The target was the protein GrpE from Planctomycetaceae.

Target sequence: MNLVRDLLPGLDNLQRGLRAAETTGNLEELVNGMEMVFGQFEGILRSHAALPIEAVGRPFDPNLHEAVQQLPSQEHPAMTVIQELERGYILHDRVVRPSKVIVSSGTAAEADANKAESENASDA

Starting binder: DDRDDLKSLKASLLRLEDIVKDIIKDNDDDDDDDDDDDDDRGEQVRILLRRVSNIIDFIEALL

Folding the sequences together gives this model.
Amino acid sequence: MNLVRDLLPGLDNLQRGLRAAETTGNLEELVNGMEMVFGQFEGILRSHAALPIEAVGRPFDPNLHEAVQQLPSQEHPAMTVIQELERGYILHDRVVRPSKVIVSSGTAAEADANKAESENASDA
Amino acid sequence: DDRDDLKSLKASLLRLEDIVKDIIKDNDDDDDDDDDDDDDRGEQVRILLRRVSNIIDFIEALL
């Protein structure tokens, strides 16, 4: 897989940076090495279309998000992601892991009305 | 093979994160006197720790 092959030089650089940090304890050298290594990793991930899933403030999408809880929200309409509990990721247009999120049930008044309608539809 | 390489990368990033946190703890005692409003070094380290955490999390998602 080209992704892993591209990451291997970054692993070598990371291990070198770890050894240097353990030996010197020099914060400036550590920060500089980390910036280089992380920039390299992020560039490689981006070139392979490895992207984080946008969640907070977005409409809930069952292809991208896994709703683990619903809560009322004054700022977000029903079925909007209001909180991200675990970041999801896409790789090559494939969802590697969906984001685990809390979705809005609406405002308190809207949540009560929507809950009643959903329960009636399910029971019908 | 690929999964083992990803696990090695994650382990290395986790170790780096621990080392950075230890260094921050030591330097925090020294740097409290400089500039509490806009500590450039402290901010750079906090940004790097966030980047490390994001990369670790992504690698974990690939596993």
């Amino acid at each position: 897989m080209n992704l892993v092959r591209d990451l291997l030089p970054g692993l070598d650089n990371l291990q070198r940076g770890l050894r240097a940090a353990e030996t010197t304890g020099n914060l400036e050298e550590l920060v500089n090495g980390m910036e280089m290594v992380f920039g390299q990793f992020e560039g490689i991930l981006r070139s392979h279309a490895a992207l984080p899933i946008e969640a907070v403030g977005r409409p809930f999408d069952p292809n991208l998000h896994e709703a683990v809880q619903q809560l009322p929200s004054q700022e977000h309409p029903a079925m909007t992601v209001i909180q991200e509990l675990e970041r999801g990721y896409i790789l090559h247009d494939r969802v590697v892991r969906p984001s685990k999120v809390i979705v809005s049930s609406g405002t308190a008044a809207e949540a009560d009305a929507n809950k009643a309608e959903s329960e009636n539809a399910s029971d019908a | 093979d690929d999964r083992d390489d990803l696990k090695s990368l994650k382990a290395s990033l986790l170790r780096l994160e621990d080392i950075v946190k230890d260094i921050i703890k030591d330097n925090d005692d020294d740097d409290d006197d400089d500039d509490d409003d806009d500590d450039d070094r402290g901010e750079q380290v906090r940004i790097l720790l966030r980047r490390v955490s994001n990369i670790i999390d992504f690698i974990e998602a690939l596993l």

Every structure and binding outcome described here was computed, not measured.

## Design 1: L13I/R15Y

In the binder's first helix, L13 rested against target L14 and F38, while R15 grazed target L18 and E22. L13I/R15Y was expected to weaken binding, and the starting binder was retained. No reliable pose emerged, so contacts could not show which replacement was responsible.

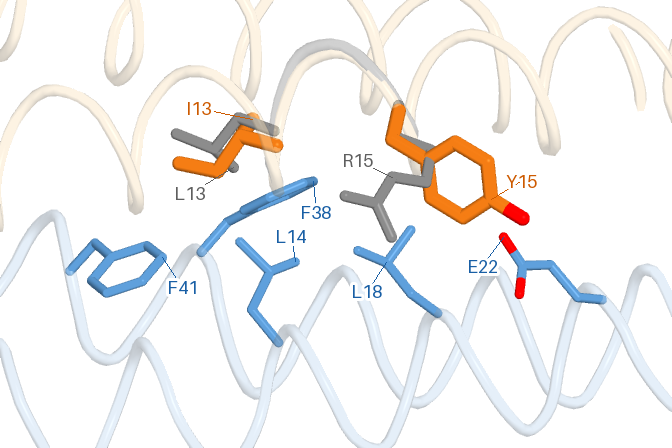
L13I/R15Y overlaid on the earlier pose near target L14, L18, E22 and F38, with old side chains gray, new ones orange and target residues blue. Only one of the repeated predictions is pictured each time, with dashes for its possible hydrogen bonds; the description keeps to bonds found in a majority of the models.

## Design 2: L9F/R51L

Binder L9 touched target L7, L11 and F41; R51, in the second helix, touched target F38 and formed a salt bridge with E42. The model suggested that L9F/R51L lowered affinity, and it was dropped. The pose was uncertain, but crowding by phenylalanine or loss of the charge pair was plausible.

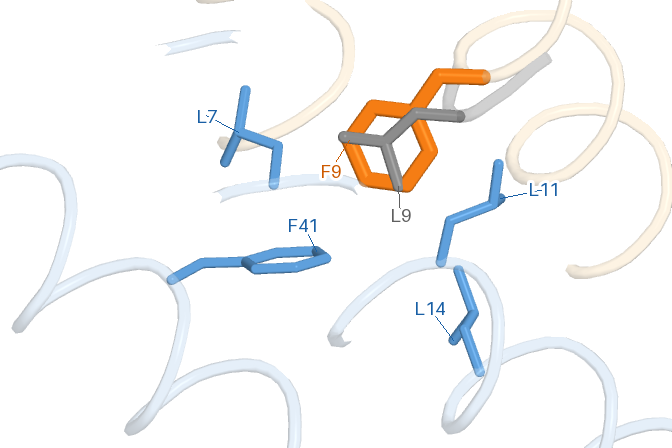
L9F beside target L7, L11, L14 and F41.

## Design 3: Q44R

Q44, in the binder's second helix, only brushed target V31. With Q44R, the binder was predicted to bind more avidly and became the best design so far. R44 formed salt bridges with target E28 and E35, hydrogen-bonded to N32 and lay against V31. Its length and positive charge probably suited this acidic patch.

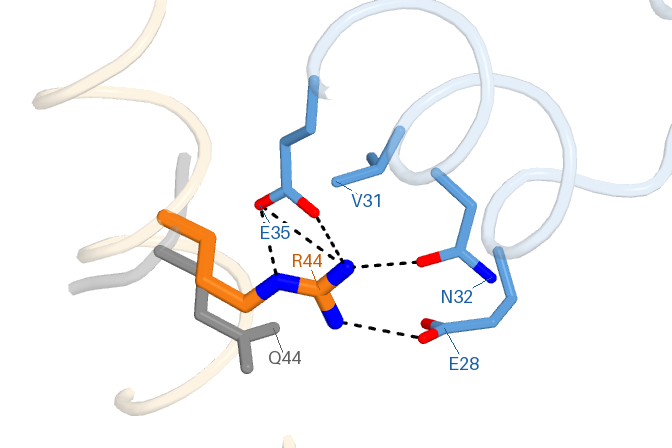
Q44R among target E28, V31, N32 and E35.

## Design 4: L62G

L62, near the binder's C-terminus, covered target V96. L62G was expected to weaken binding greatly and was discarded. No dependable pose remained; glycine may have removed a hydrophobic anchor and frayed the helix end.

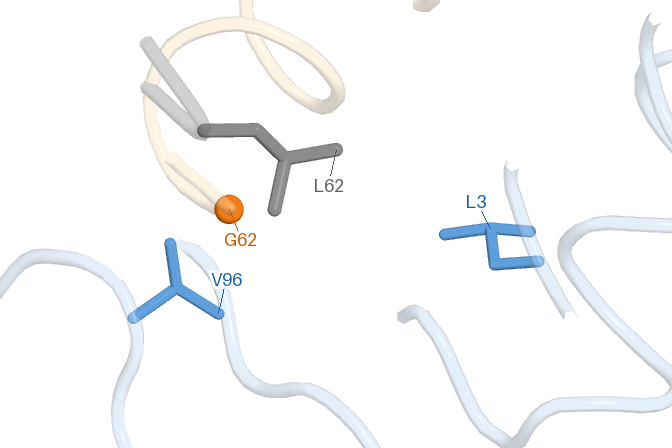
L62G overlaid on the earlier pose near target L3 and V96.

## Design 5: N54D

N54, in the binder's second helix, lightly touched target R87 and Y89. The model suggested that N54D left affinity about where it was, so N54 stayed. Aspartate formed a salt bridge with target R87, a gain perhaps offset by the cost of stripping water from the charges.

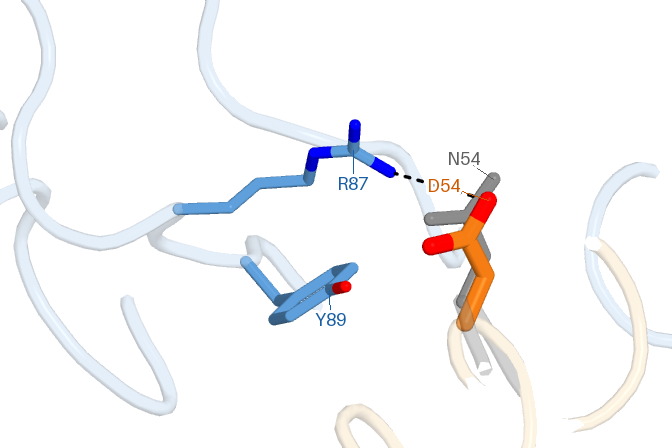
N54D beside target R87 and Y89.

## Design 6: S8R/V20F

In the binder's first helix, S8 grazed target L11, and V20 at this stage had no consistent partner. With S8R/V20F, the binder was predicted to bind far more avidly than the best design so far, and both replacements were kept. R8 lay against target L11, and F20 against target M34 and F38. Both longer side chains probably buried more nonpolar surface, although neither was tested alone.

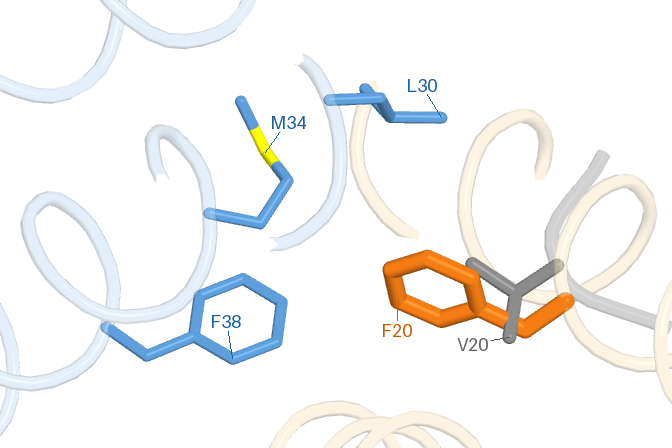
V20F beside target L30, M34 and F38.

## Design 7: I23A

I23, late in the binder's first helix, touched target L27. I23A was expected to leave binding essentially as it was and was not adopted. Alanine still reached target L27, as binder F20 now did, suggesting that bulk at position 23 was dispensable.

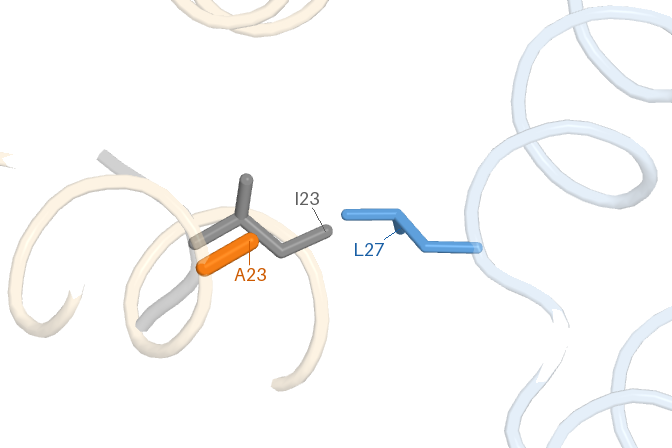
I23A beside target L27.

## Design 8: D1S/R41M

The binder's N-terminal D1 had no lasting contact, while R41, in the second helix, met target L27. The model suggested that D1S/R41M raised affinity, and the pair was carried forward. S1 remained free, whereas M41 spanned target L27, E28 and V31. Methionine's flexible, nonpolar chain plausibly fitted better, though a contribution from S1 could not be excluded.

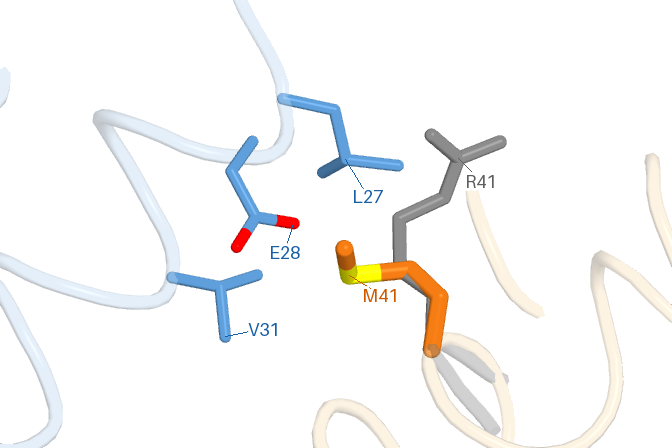
R41M beside target L27, E28 and V31.

## Design 9: L13E/D57G

Binder L13 touched target L14 and F38; D57, in the second helix, hydrogen-bonded to target Y89 and paired with R97. The L13E/D57G binder was predicted to bind far less avidly and was set aside. E13 held no stable contact, and G57 merely grazed target R97. Placing a charge at a hydrophobic patch and removing polar bonds could both have hurt.

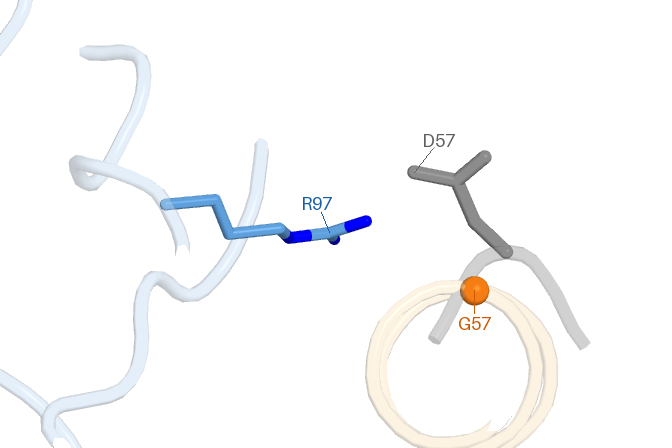
D57G near target R97, with the old binder overlaid on the new pose.

## Design 10: F20M/A61F

Binder F20 contacted target L30 and M34, while A61, late in the second helix, sat against target Y89 and R97. F20M/A61F was expected to weaken binding sharply and was rejected. M20 had no consistent partner, F61 only brushed target V96, and binder D57 lost its hydrogen bond to target Y89. A ring may have been useful at position 20 yet too large at 61.

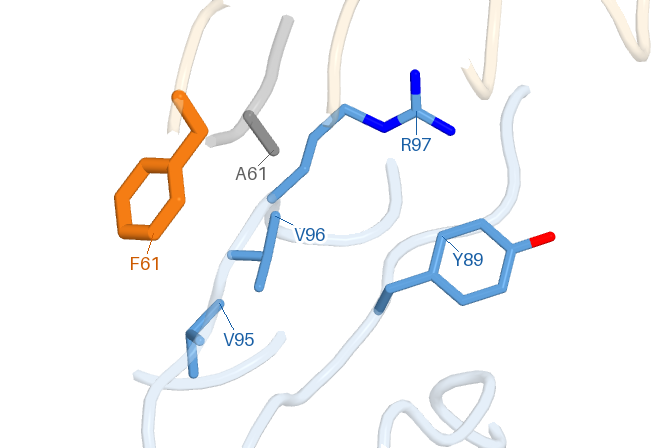
A61F near target Y89, V95, V96 and R97.

## Design 11: S12K/A61V

S12, in the binder's first helix, touched target L14 and hydrogen-bonded to Q15; binder A61 met target Y89 and R97. The model suggested that S12K/A61V left affinity much lower, and neither was kept. K12 contacted target L14, Q15 and L18 without the hydrogen bond, and V61 exchanged target R97 for V96. Extra bulk at either site may have disturbed the fit.

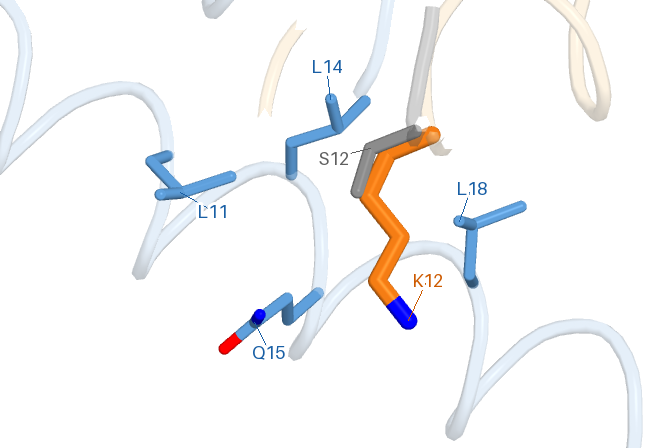
S12K beside target L11, L14, Q15 and L18.

## Design 12: L9V/R44M

Binder L9 contacted target L7, L11 and F41, while binder R44 engaged target E28, V31, N32 and E35. With L9V/R44M, the binder was predicted to bind less avidly, so the pair was dropped. V9 no longer reached target L7, and M44 retained only target V31. The missing polar bonds and shorter hydrophobic reach were both likely costs.

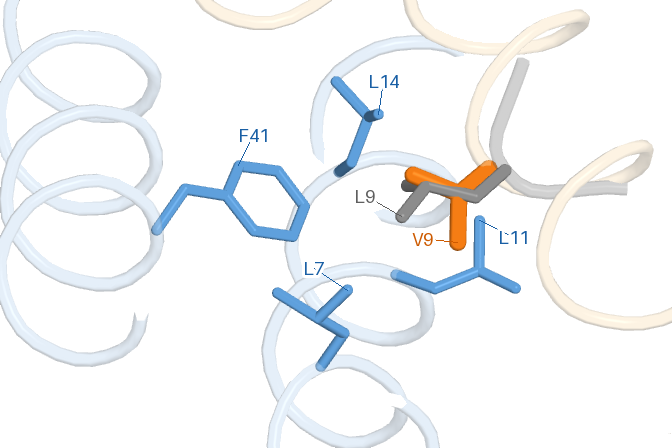
L9V near target L7, L11, L14 and F41.

## Design 13: D5F/L9V

In the binder's first helix, D5 lay against target V4 and L8, and L9 against target L7, L11 and F41. D5F/L9V was expected to weaken binding and was discarded. F5 added target L7 and L11, while V9 lost L7. Binder D2 and S12 lost their hydrogen bonds to target M1 and Q15, hinting that the helix sat less well despite the added hydrophobic contact.

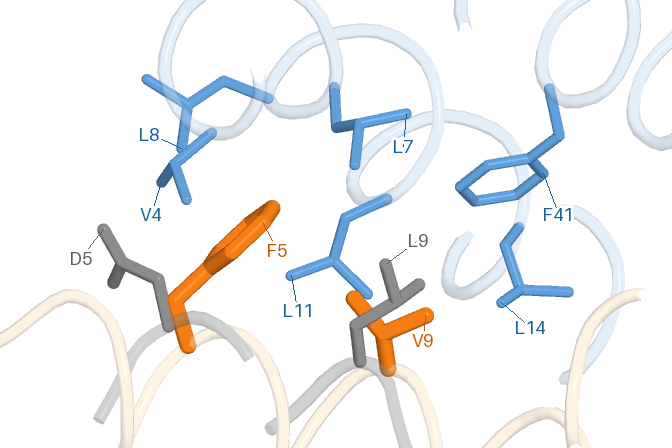
D5F/L9V near target V4, L7, L8, L11 and F41.

## Design 14: R51K/V52S

In the binder's second helix, R51 formed a salt bridge with target E42, and V52 touched target F38. The model suggested that R51K/V52S left affinity higher, and both were adopted. K51 kept the salt bridge and lay along target F38 and E42, while S52 still met F38. The slimmer pair may have settled more easily around that ring; their separate effects were unresolved.

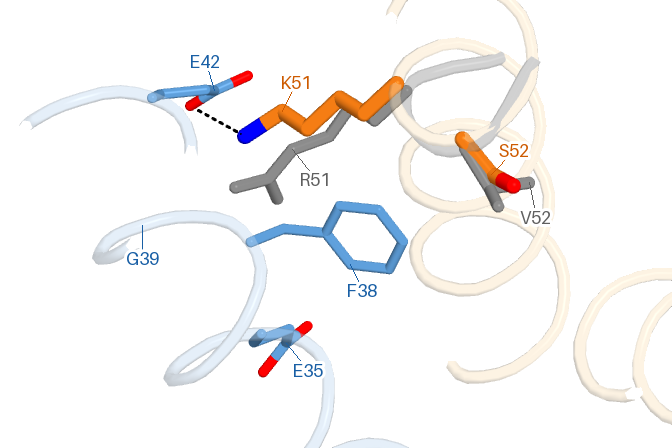
R51K/V52S near target E35, F38, G39 and E42.

## Design 15: L9F

Binder L9 now touched target L11 and F41. With L9F alone, the binder was predicted to bind less avidly than the best design so far, so leucine stayed. F9 additionally reached target L7, but binder L16 lost target L30. The ring may have pushed the helix out of place.

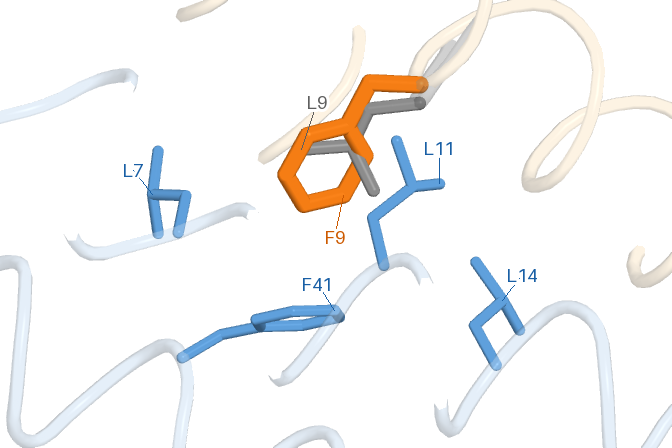
L9F among target L7, L11, L14 and F41.

## Design 16: L13G

Binder L13 still rested against target L14 and F38. L13G was expected to weaken binding greatly and was not kept. Glycine scarcely reached target L14 and lost F38, probably leaving a hydrophobic gap and a less stable helix.

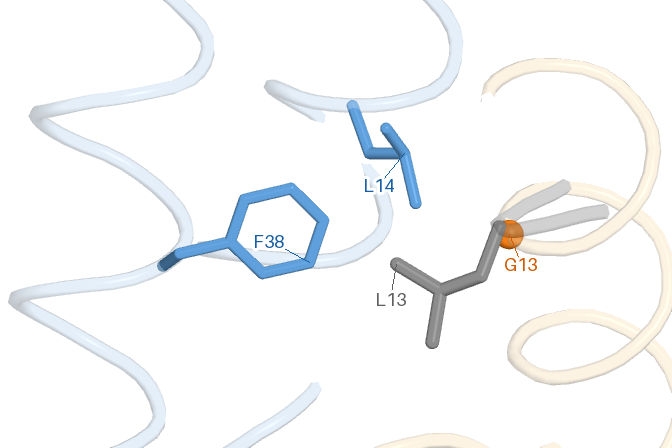
L13G beside target L14 and F38.

## The resulting binder

Design 14 was the best overall, with predicted binding far better than that of the start. It carried D1S/S8R/V20F/R41M/Q44R/R51K/V52S.

Final sequence: SDRDDLKRLKASLLRLEDIFKDIIKDNDDDDDDDDDDDDDMGERVRILLRKSSNIIDFIEALL

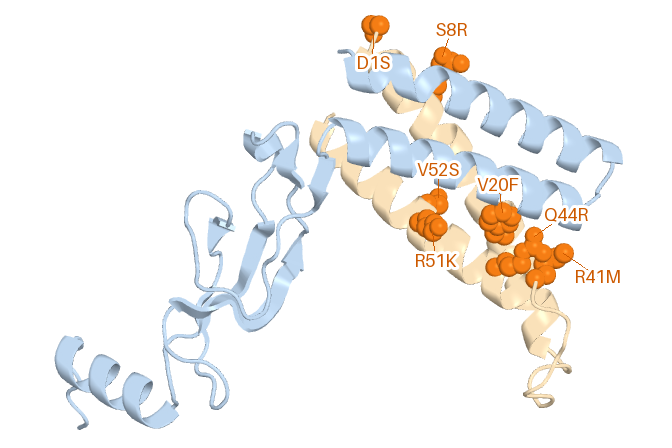
The final complex, with the target pale blue, the binder pale orange and side chains differing from the start as orange spheres.

## What this target wanted

The predictions favored a hydrophobic binder face, with L9, L13, L16, F20, M41, L48 and I55 covering the target's stripe from L11 to F41. Binder F58 and L62 extended it onto target Y89 and V96. Single replacements supported leucine at 9, 13 and 62; F20, M41 and R8 were supported only in pairs, and L16, L48, I55 and F58 only by their contacts.

Around that face, they favored complementary polar groups: above all binder R44 for target E28 and E35, and less certainly K51 for target E42, D57 for target R97 and S12 for target Q15. Small residues appeared to suit binder positions 12, 52 and 61, while 23 tolerated alanine.

The predictions disfavored glycine at hydrophobic anchors, phenylalanine at binder position 9, and combinations that removed salt bridges, put a charge at 13 or enlarged 12 or 61.